Scientist: The target is the small ubiquitin-related modifier from Digenea: MADSANKEAPSEHINIKVQGQEGSIIHFKIRKNTPLRKLMLAYCERLGLKQPSVRFIFDGNSVHETDTPASLEMEENDTIEVFQTQTGGL

The starting nanobody, numbered sequentially along its chain, is: EVQLVESGGGVVQPGGSLRLSCAASGFVGYIQIEYWYRQAAGIERELIASILEEEVEMYVDSVKGRFTISRDNSENTMYLQMNSLRAEDTGLYYCAALVSLSPYGFEFYWGQGTLVTVSS

Predicted complex (target, then binder):
């Protein structure tokens, strides 16, 4: 029988790895319905990166600000890769 | 103006646990992100964990699985639960906050630090 009374719970959490170009890993715990904009903000702000100078890639595609772990169908311990365009520094 | 005060540091044996607290007080604007840093002797201060609005927790690889950041909004206090402590976790632990201050943008505030010593 259907679980028609069972709604998708927005509070379910997932652990996501974010890997930089140098191989460093930052671990995020985030709700599946939280916009990944917040993850990108936390990553960039702590590392002193400007968002226009970085790209977040999941499964070969750019991560957009309104994407969520749920909308990208991410699984536990999935990895987002970060690539940065060098700006200003040599 | 935000003031941050850490507490809960102390001496603990390897494998032990400590819970650090960071209480925010004063005129508390919009706190966007809160952080835990640590600094061992002779090493630059390093970020180890942060929390954004109780929605996103961030950990460096060296503490993932051992440390847990959390926040109690009713007490305006952030915590760091540290389990399975090792000698290399010894250091001065700082909390910090990125605060949104209109019209001045963002300001970064530091606590004074609390000492954690892991030794037998």
């Amino acid at each position: 029988m259907a679980d028609s009374a069972n709604k998708e719970a927005p509070s379910e959490h997932i652990n996501i790895k974010v890997q930089g170009q140098e191989g460093s890993i930052i671990h995020f715990k985030i709700r599946k319905n939280t916009p990944l904009r917040k993850l990108m903000l936390a990553y960039c702000e702590r590392l002193g990166l400007k968002q226009p100078s970085v790209r977040f890639i999941f499964d070969g595609n750019s991560v957009h600000e309104t994407d969520t772990p749920a909308s990208l169908e991410m699984e536990e311990n999935d990895t987002i890769e970060v690539f940065q365009t060098q700006t200003g520094g040599l | 103006e935000v003031q941050l005060v850490e507490s809960g540091g102390g001496v603990v044996q390897p494998g032990g646990s400590l819970r650090l607290s960071c209480a925010a007080s004063g005129f508390v604007g919009y706190i966007q992100i809160e952080y835990w840093y640590r600094q061992a002797a002779g090493i630059e201060r390093e970020l180890i964990a942060s929390i954004l609005e109780e929605e996103v927790e961030m950990y460096v690889d060296s503490v993932k699985g051992r440390f847990t950041i959390s926040r109690d909004n009713s007490e305006n206090t952030m915590y760091l639960q540290m389990n399975s402590l090792r000698a290399e976790d010894t250091g001065l632990y700082y909390c910090a906050a990125l605060v949104s201050l209109s019209p001045y943008g963002f300001e970064f505030y530091w606590g004074q630090g609390t000492l954690v010593t892991v030794s037998s």

Colleague: All the structures and binding effects we discuss are computed, and none is measured.

Scientist: The first trial is Y59T, in the binder's CDR2. How does it fare?

Colleague: It scores below the starting design. Binder Tyr59 makes a backbone-to-backbone hydrogen bond with target His27, and with threonine the model cannot place the binder reliably. Threonine has the same backbone atoms, so the ring may help hold that stretch of chain in position.

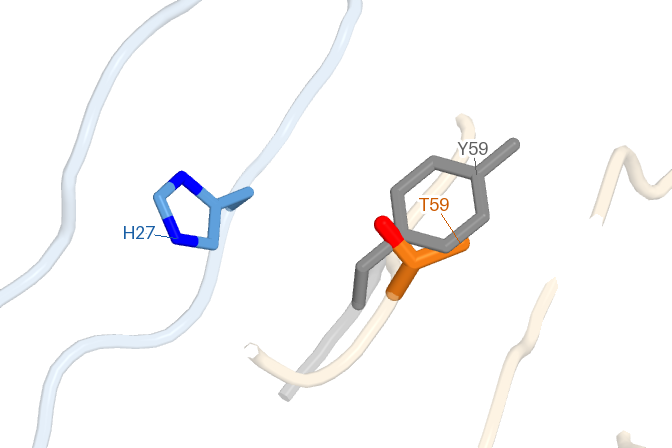
Y59T near target His27, with the old side chain in gray, the new one in orange and the target in blue. Each close-up shows one of several predicted models, with close polar atoms joined by dashes; some don't hold up in repeat predictions, and the text doesn't count them.

Scientist: What about another aromatic residue there, Y59W?

Colleague: That is also predicted to diminish binding. The arrangement with the bond to target His27 gives way to an uncertain one. Aromatic character alone seems insufficient, and the starting design remains the running best.

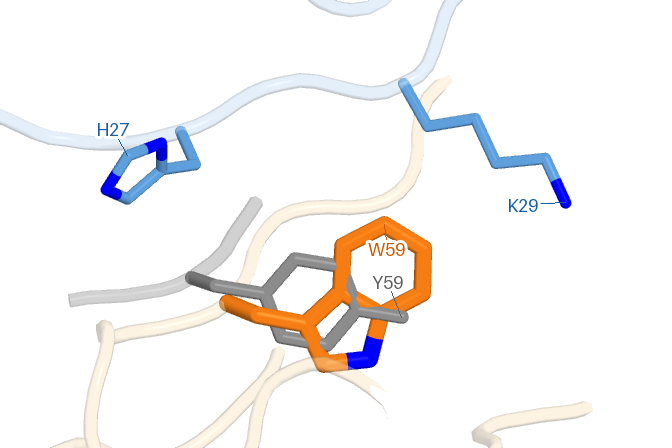
Y59W with target His27 and Lys29.

Scientist: And E57N, in the same loop?

Colleague: It comes out behind in the prediction. Binder Glu57 rests against target Lys29, and their backbones share a hydrogen bond. Asparagine is shorter and uncharged, so it may suit that lysine less well, but the variant has no dependable pose to inspect.

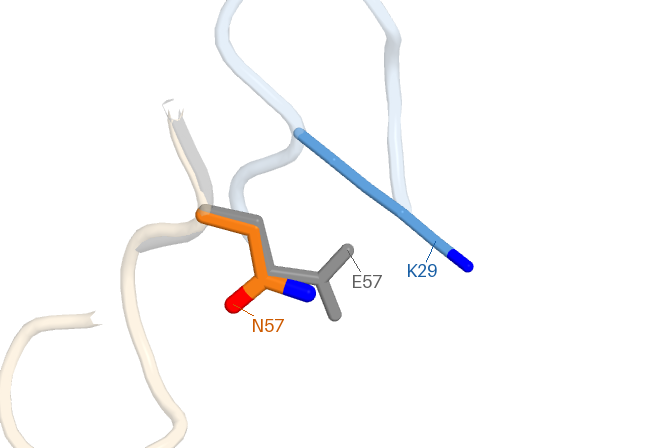
E57N beside target Lys29.

Scientist: What does F108L do in CDR3?

Colleague: It is predicted to boost binding and becomes the running best. Neither the binder's original phenylalanine nor the smaller leucine keeps a consistent contact with the target, so the contacts don't explain the gain.

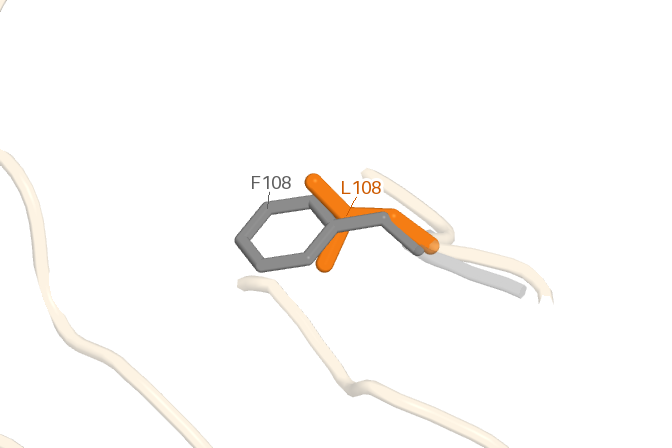
F108L, with no target residue near enough to draw.

Scientist: With Leu108 carried forward, how does E53L in CDR2 compare?

Colleague: It scores far below the running best. Binder Glu53 forms a salt bridge with Lys38 on the target's helix, while leucine finds no lasting partner. Binder Met58 gains contact with target Ala42, and binder Leu52 loses contact with target Leu41. Removing the charge pair is the likeliest cause of the drop.

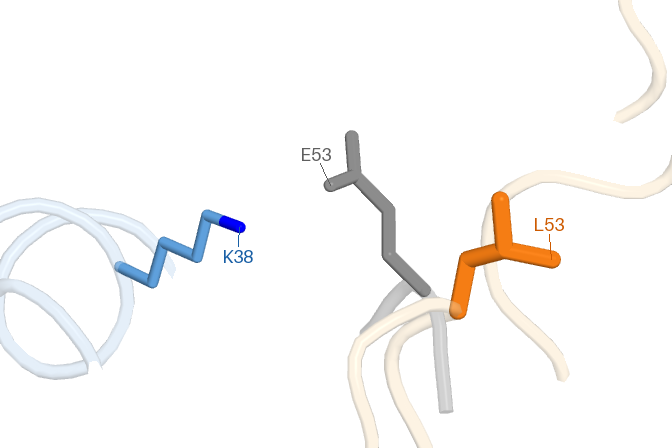
E53L near target Lys38.

Scientist: What happens to Y59T now that the binder has Leu108?

Colleague: It is predicted to be strongly deleterious. Tyrosine's backbone bonds to target His27, whereas the threonine variant again has no trustworthy placement. The CDR3 swap does not appear to compensate.

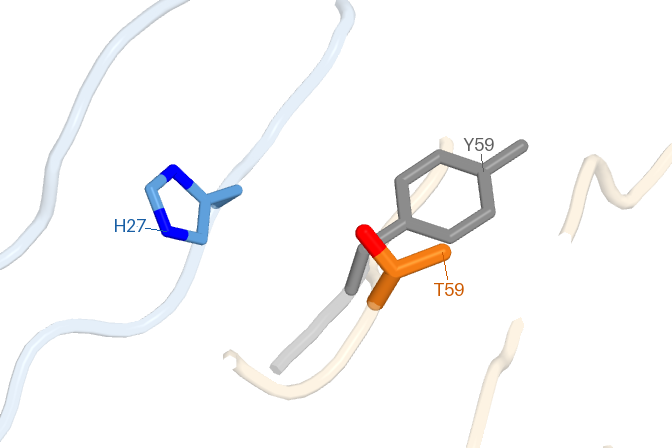
Y59T beside target His27.

Scientist: Over in CDR1, what about Y35V?

Colleague: That is predicted to be about neutral, and the running best keeps tyrosine. Binder Tyr35 hydrogen-bonds to target Glu45, and the short, nonpolar valine has no persistent contact. That bond seems dispensable in this design.

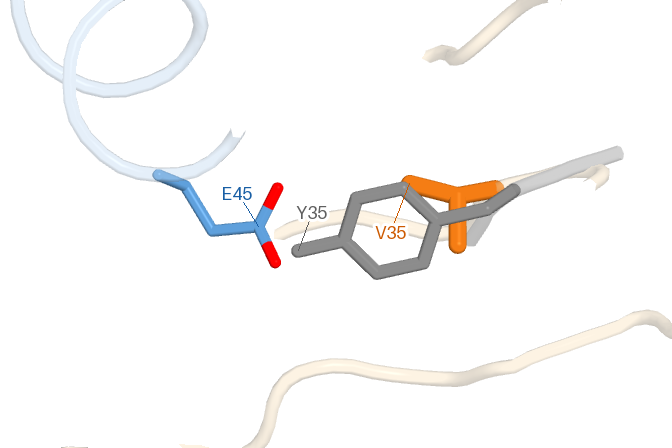
Y35V with target Glu45.

Scientist: Back in CDR2, how does M58T do?

Colleague: It scores about level with the running best and isn't kept. Binder Met58 lies against target Ile26, Phe28 and Arg46. The shorter threonine retains the hydrophobic partners but loses Arg46, which gains a backbone hydrogen bond with binder Leu47. Those changes may offset each other.

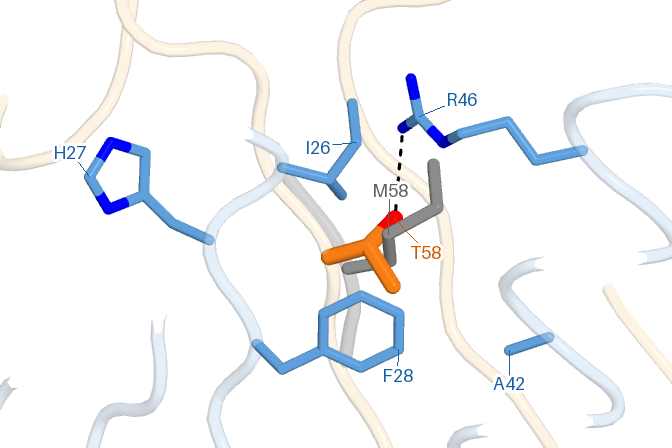
M58T among target Ile26, His27, Phe28, Ala42 and Arg46.

Scientist: Next is E55L, also in CDR2.

Colleague: By the model, that variant is less likely to bind. Binder Glu55 both leans on target Lys38 and forms a salt bridge with it. Leucine preserves the packing but cannot pair with the charge, which suggests that the acidic group matters.

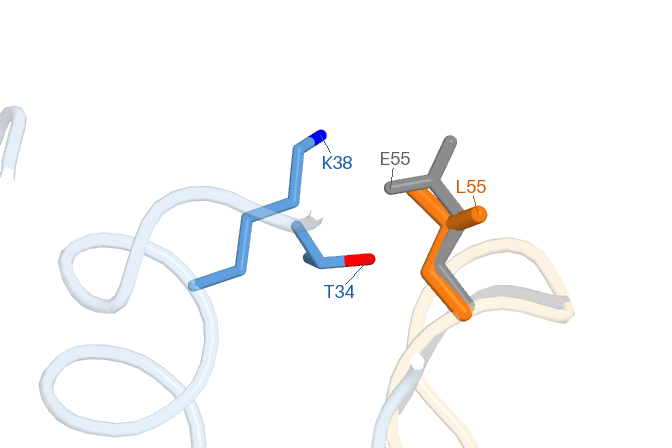
E55L near target Thr34 and Lys38.

Scientist: And a larger side chain there, E55W?

Colleague: It comes out far behind in the prediction. In place of glutamate's packing and salt bridge with target Lys38, there is no reliable binding arrangement at all. Tryptophan removes the charge, as leucine does, and its bulk may add a problem of fit.

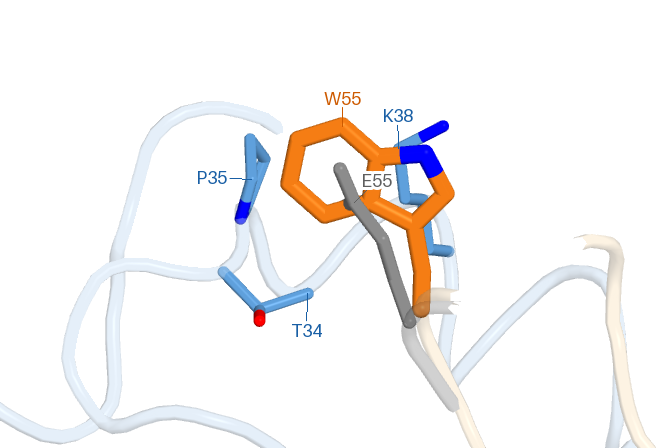
E55W with target Thr34, Pro35 and Lys38.

Scientist: How about Y59H, which puts a smaller ring at that CDR2 position?

Colleague: It is predicted to diminish binding sharply. The model no longer settles on a pose, so I can't say whether the backbone bond to target His27 survives. Neither a larger ring nor a smaller one seems to stand in for tyrosine.

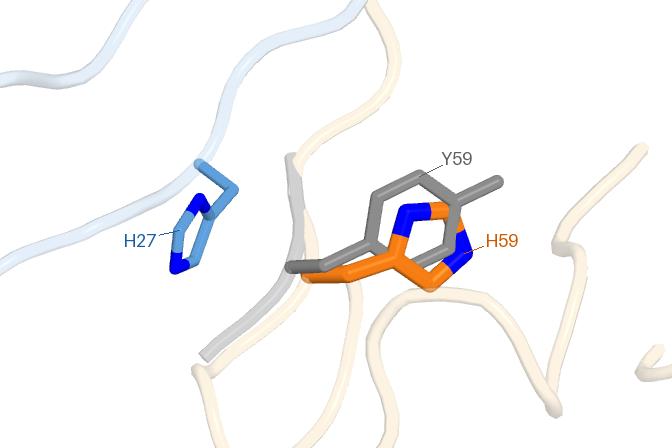
Y59H next to target His27.

Scientist: L52I exchanges one isomer for another in CDR2. What is the result?

Colleague: It scores above the running best and takes its place. Binder Leu52 touches target Lys38, Leu41 and Ala42, while isoleucine keeps only Lys38. Nearby, binder Ile33 trades target Glu45 for Leu41, and binder Glu54 gains backbone hydrogen bonds with target His13 and Arg31. Isoleucine branches closer to the backbone, which may seat the loop differently and benefit its neighbors.

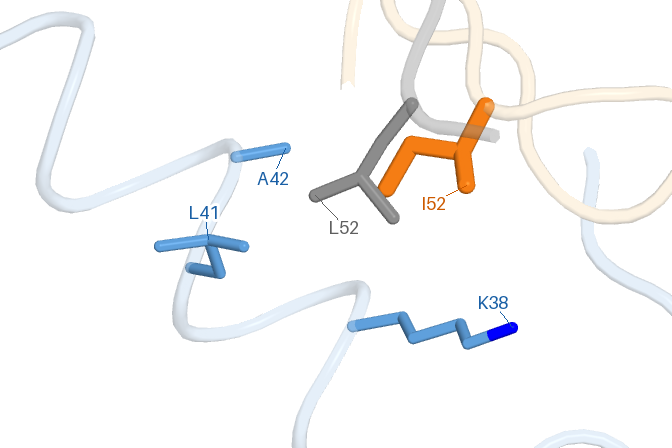
L52I alongside target Lys38, Leu41 and Ala42.

Scientist: The running best now has Ile52 and Leu108. What does V56Y in CDR2 do to it?

Colleague: The model makes it much less likely to bind. Binder Val56 nestles against Phe28 and Ile30, hydrophobic residues on a target strand. Tyrosine is plausibly too large for that space, though its pose is too uncertain to establish a clash.

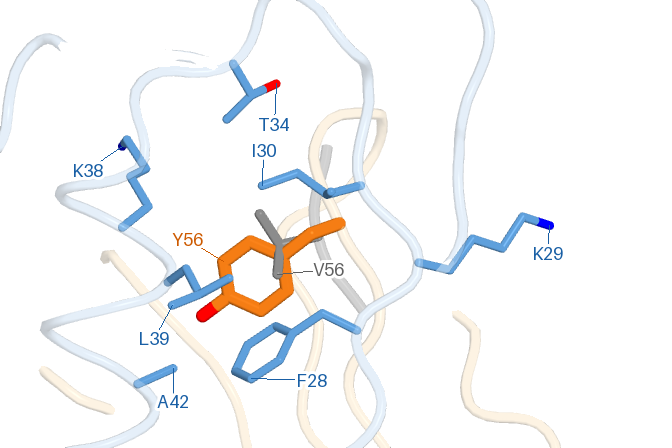
V56Y amid target residues including Phe28, Ile30, Lys38 and Leu39.

Scientist: What about M58L, another hydrophobic residue in that loop?

Colleague: It scores far below the running best. Leucine keeps methionine's contacts with target Ile26, Phe28 and Ala42 but loses Arg46. Binder Val60 also loses that arginine, and binder Glu54 loses a salt bridge with target Arg31, while binder Ile33 and Leu98 pick up target Glu45. Threonine gives up Arg46 without penalty in the earlier design, so that loss alone is a poor explanation. Leucine's shape may disturb the surrounding interface.

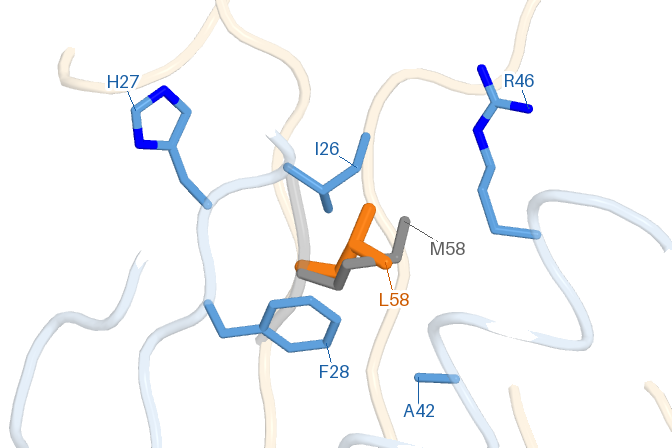
M58L with target Ile26, His27, Phe28, Ala42 and Arg46.

Scientist: Then V56E, adding a charge to CDR2?

Colleague: The predicted effect is severely deleterious. Valine's fit against target Phe28 and Ile30 is replaced by an unresolved placement. Burying a carboxylate among nonpolar groups is usually costly, and together with V56Y this suggests a site for something small and hydrophobic.

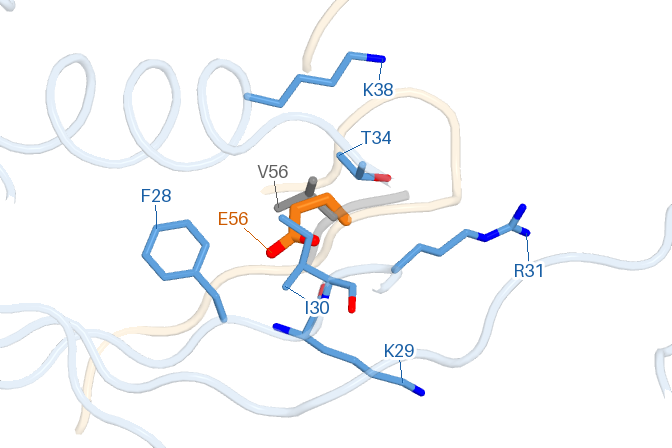
V56E laid onto the earlier design's pose, near target residues including Phe28 and Ile30.

Scientist: How does E55L fare with Ile52 in place?

Colleague: It again comes out behind in the prediction. Leucine retains glutamate's backbone bond with target Arg31 and its packing against Thr34 and Lys38. It loses the hydrogen bond to Thr34 and the salt bridge to Lys38, and binder Val60 parts from target Arg46. With the local packing preserved, the missing polar interactions look like the main cost.

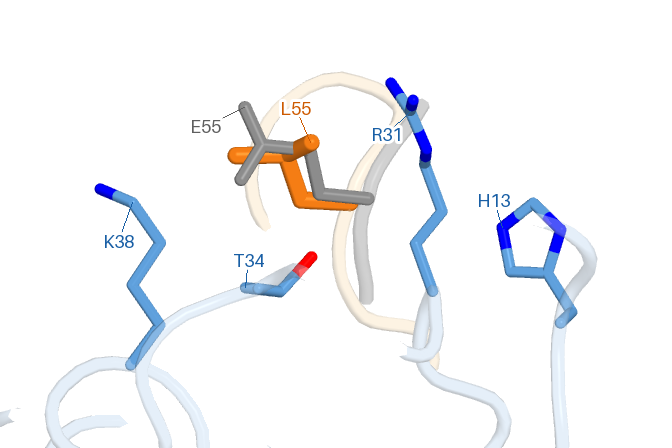
E55L near target His13, Arg31, Thr34 and Lys38.

Scientist: E57D keeps the charge at that CDR2 position and shortens the side chain. What follows?

Colleague: Binding is predicted to diminish greatly. Glutamate lies along target Lys29, with their backbones bonded, while the aspartate variant cannot be positioned with confidence. Aspartate and asparagine are both a carbon shorter than glutamate, so reach or backbone preference may matter here. Charge alone appears insufficient.

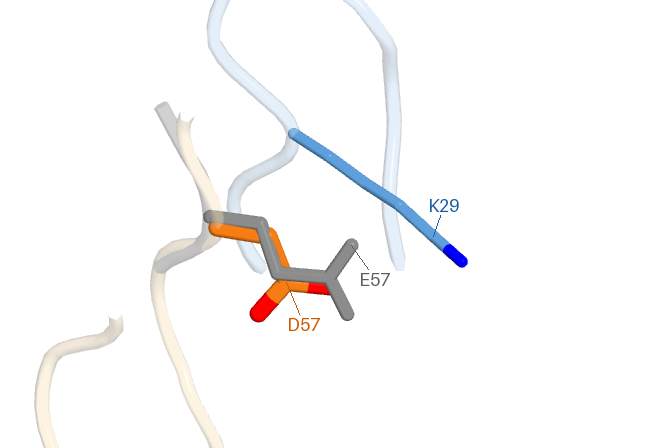
E57D beside target Lys29.

Scientist: And Y59S, with a small hydroxyl-bearing side chain?

Colleague: It scores far below the running best. As with the other replacements for binder Tyr59, no convincing pose succeeds the one bonded to target His27. Tyrosine's particular shape may support the local structure, although its backbone contact doesn't reveal how.

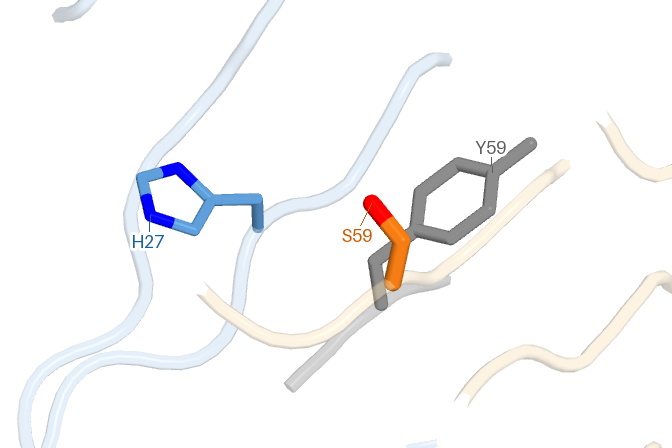
Y59S near target His27.

Scientist: In CDR3, what does L98K do?

Colleague: It is predicted to boost binding greatly and becomes the running best. In the preceding design, binder Leu98 has no stable contact with the target, whereas lysine forms a salt bridge with Glu45 on the helix. Target Arg46 also gains a salt bridge with binder Glu46 and a backbone hydrogen bond with binder Leu47, while binder Ile33 loses target Leu41. The new charge pairs plausibly account for the gain.

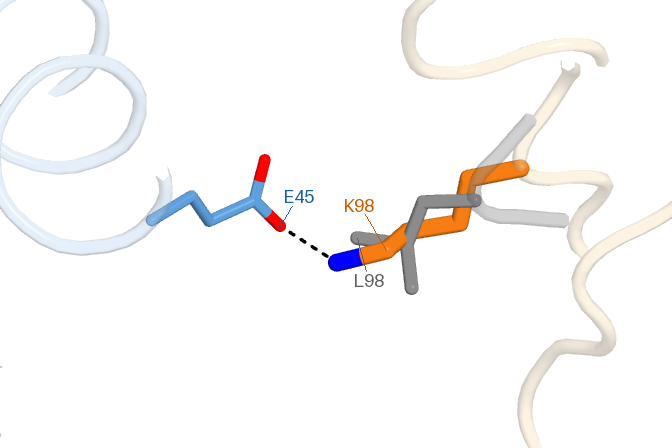
L98K with target Glu45.

Scientist: Which design is best overall?

Colleague: The one carrying F108L, L52I and L98K. It comes out far ahead of the start in the prediction, with a confidently modelled interface. Its sequence is: EVQLVESGGGVVQPGGSLRLSCAASGFVGYIQIEYWYRQAAGIERELIASIIEEEVEMYVDSVKGRFTISRDNSENTMYLQMNSLRAEDTGLYYCAAKVSLSPYGFELYWGQGTLVTVSS

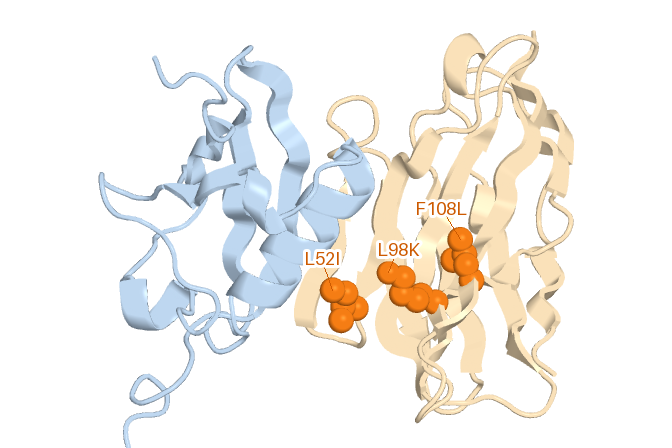
The whole final complex, with the target in pale blue, the binder in pale orange and the side chains that differ from the start as orange spheres.

Scientist: So what does this target want from a binder?

Colleague: The predictions favor a CDR2 that runs along the target's strand, with binder Glu55, Glu57 and Tyr59 bonding backbone to backbone with target Arg31, Lys29 and His27, respectively. Side chains matter even there: the model prefers glutamate at 57 and tyrosine at 59 to every alternative tried. Between these residues, a small hydrophobic Val56 meets target Phe28 and Ile30, and Met58 covers target Ile26 and Phe28, with threonine tolerated at 58 in an earlier design.

Along the target's helix, the predictions favor complementary charges: glutamates at binder positions 53 and 55 near target Lys38, and lysine at 98 facing target Glu45. Isoleucine is preferred to leucine at binder position 52, and leucine to phenylalanine at 108, the latter for reasons the contacts don't show.

The swaps to avoid, by the model, are hydrophobic replacements for the binder's acids at 53 and 55, a bulky or acidic residue at 56, shorter side chains at 57, leucine at 58 and the loss of tyrosine at 59.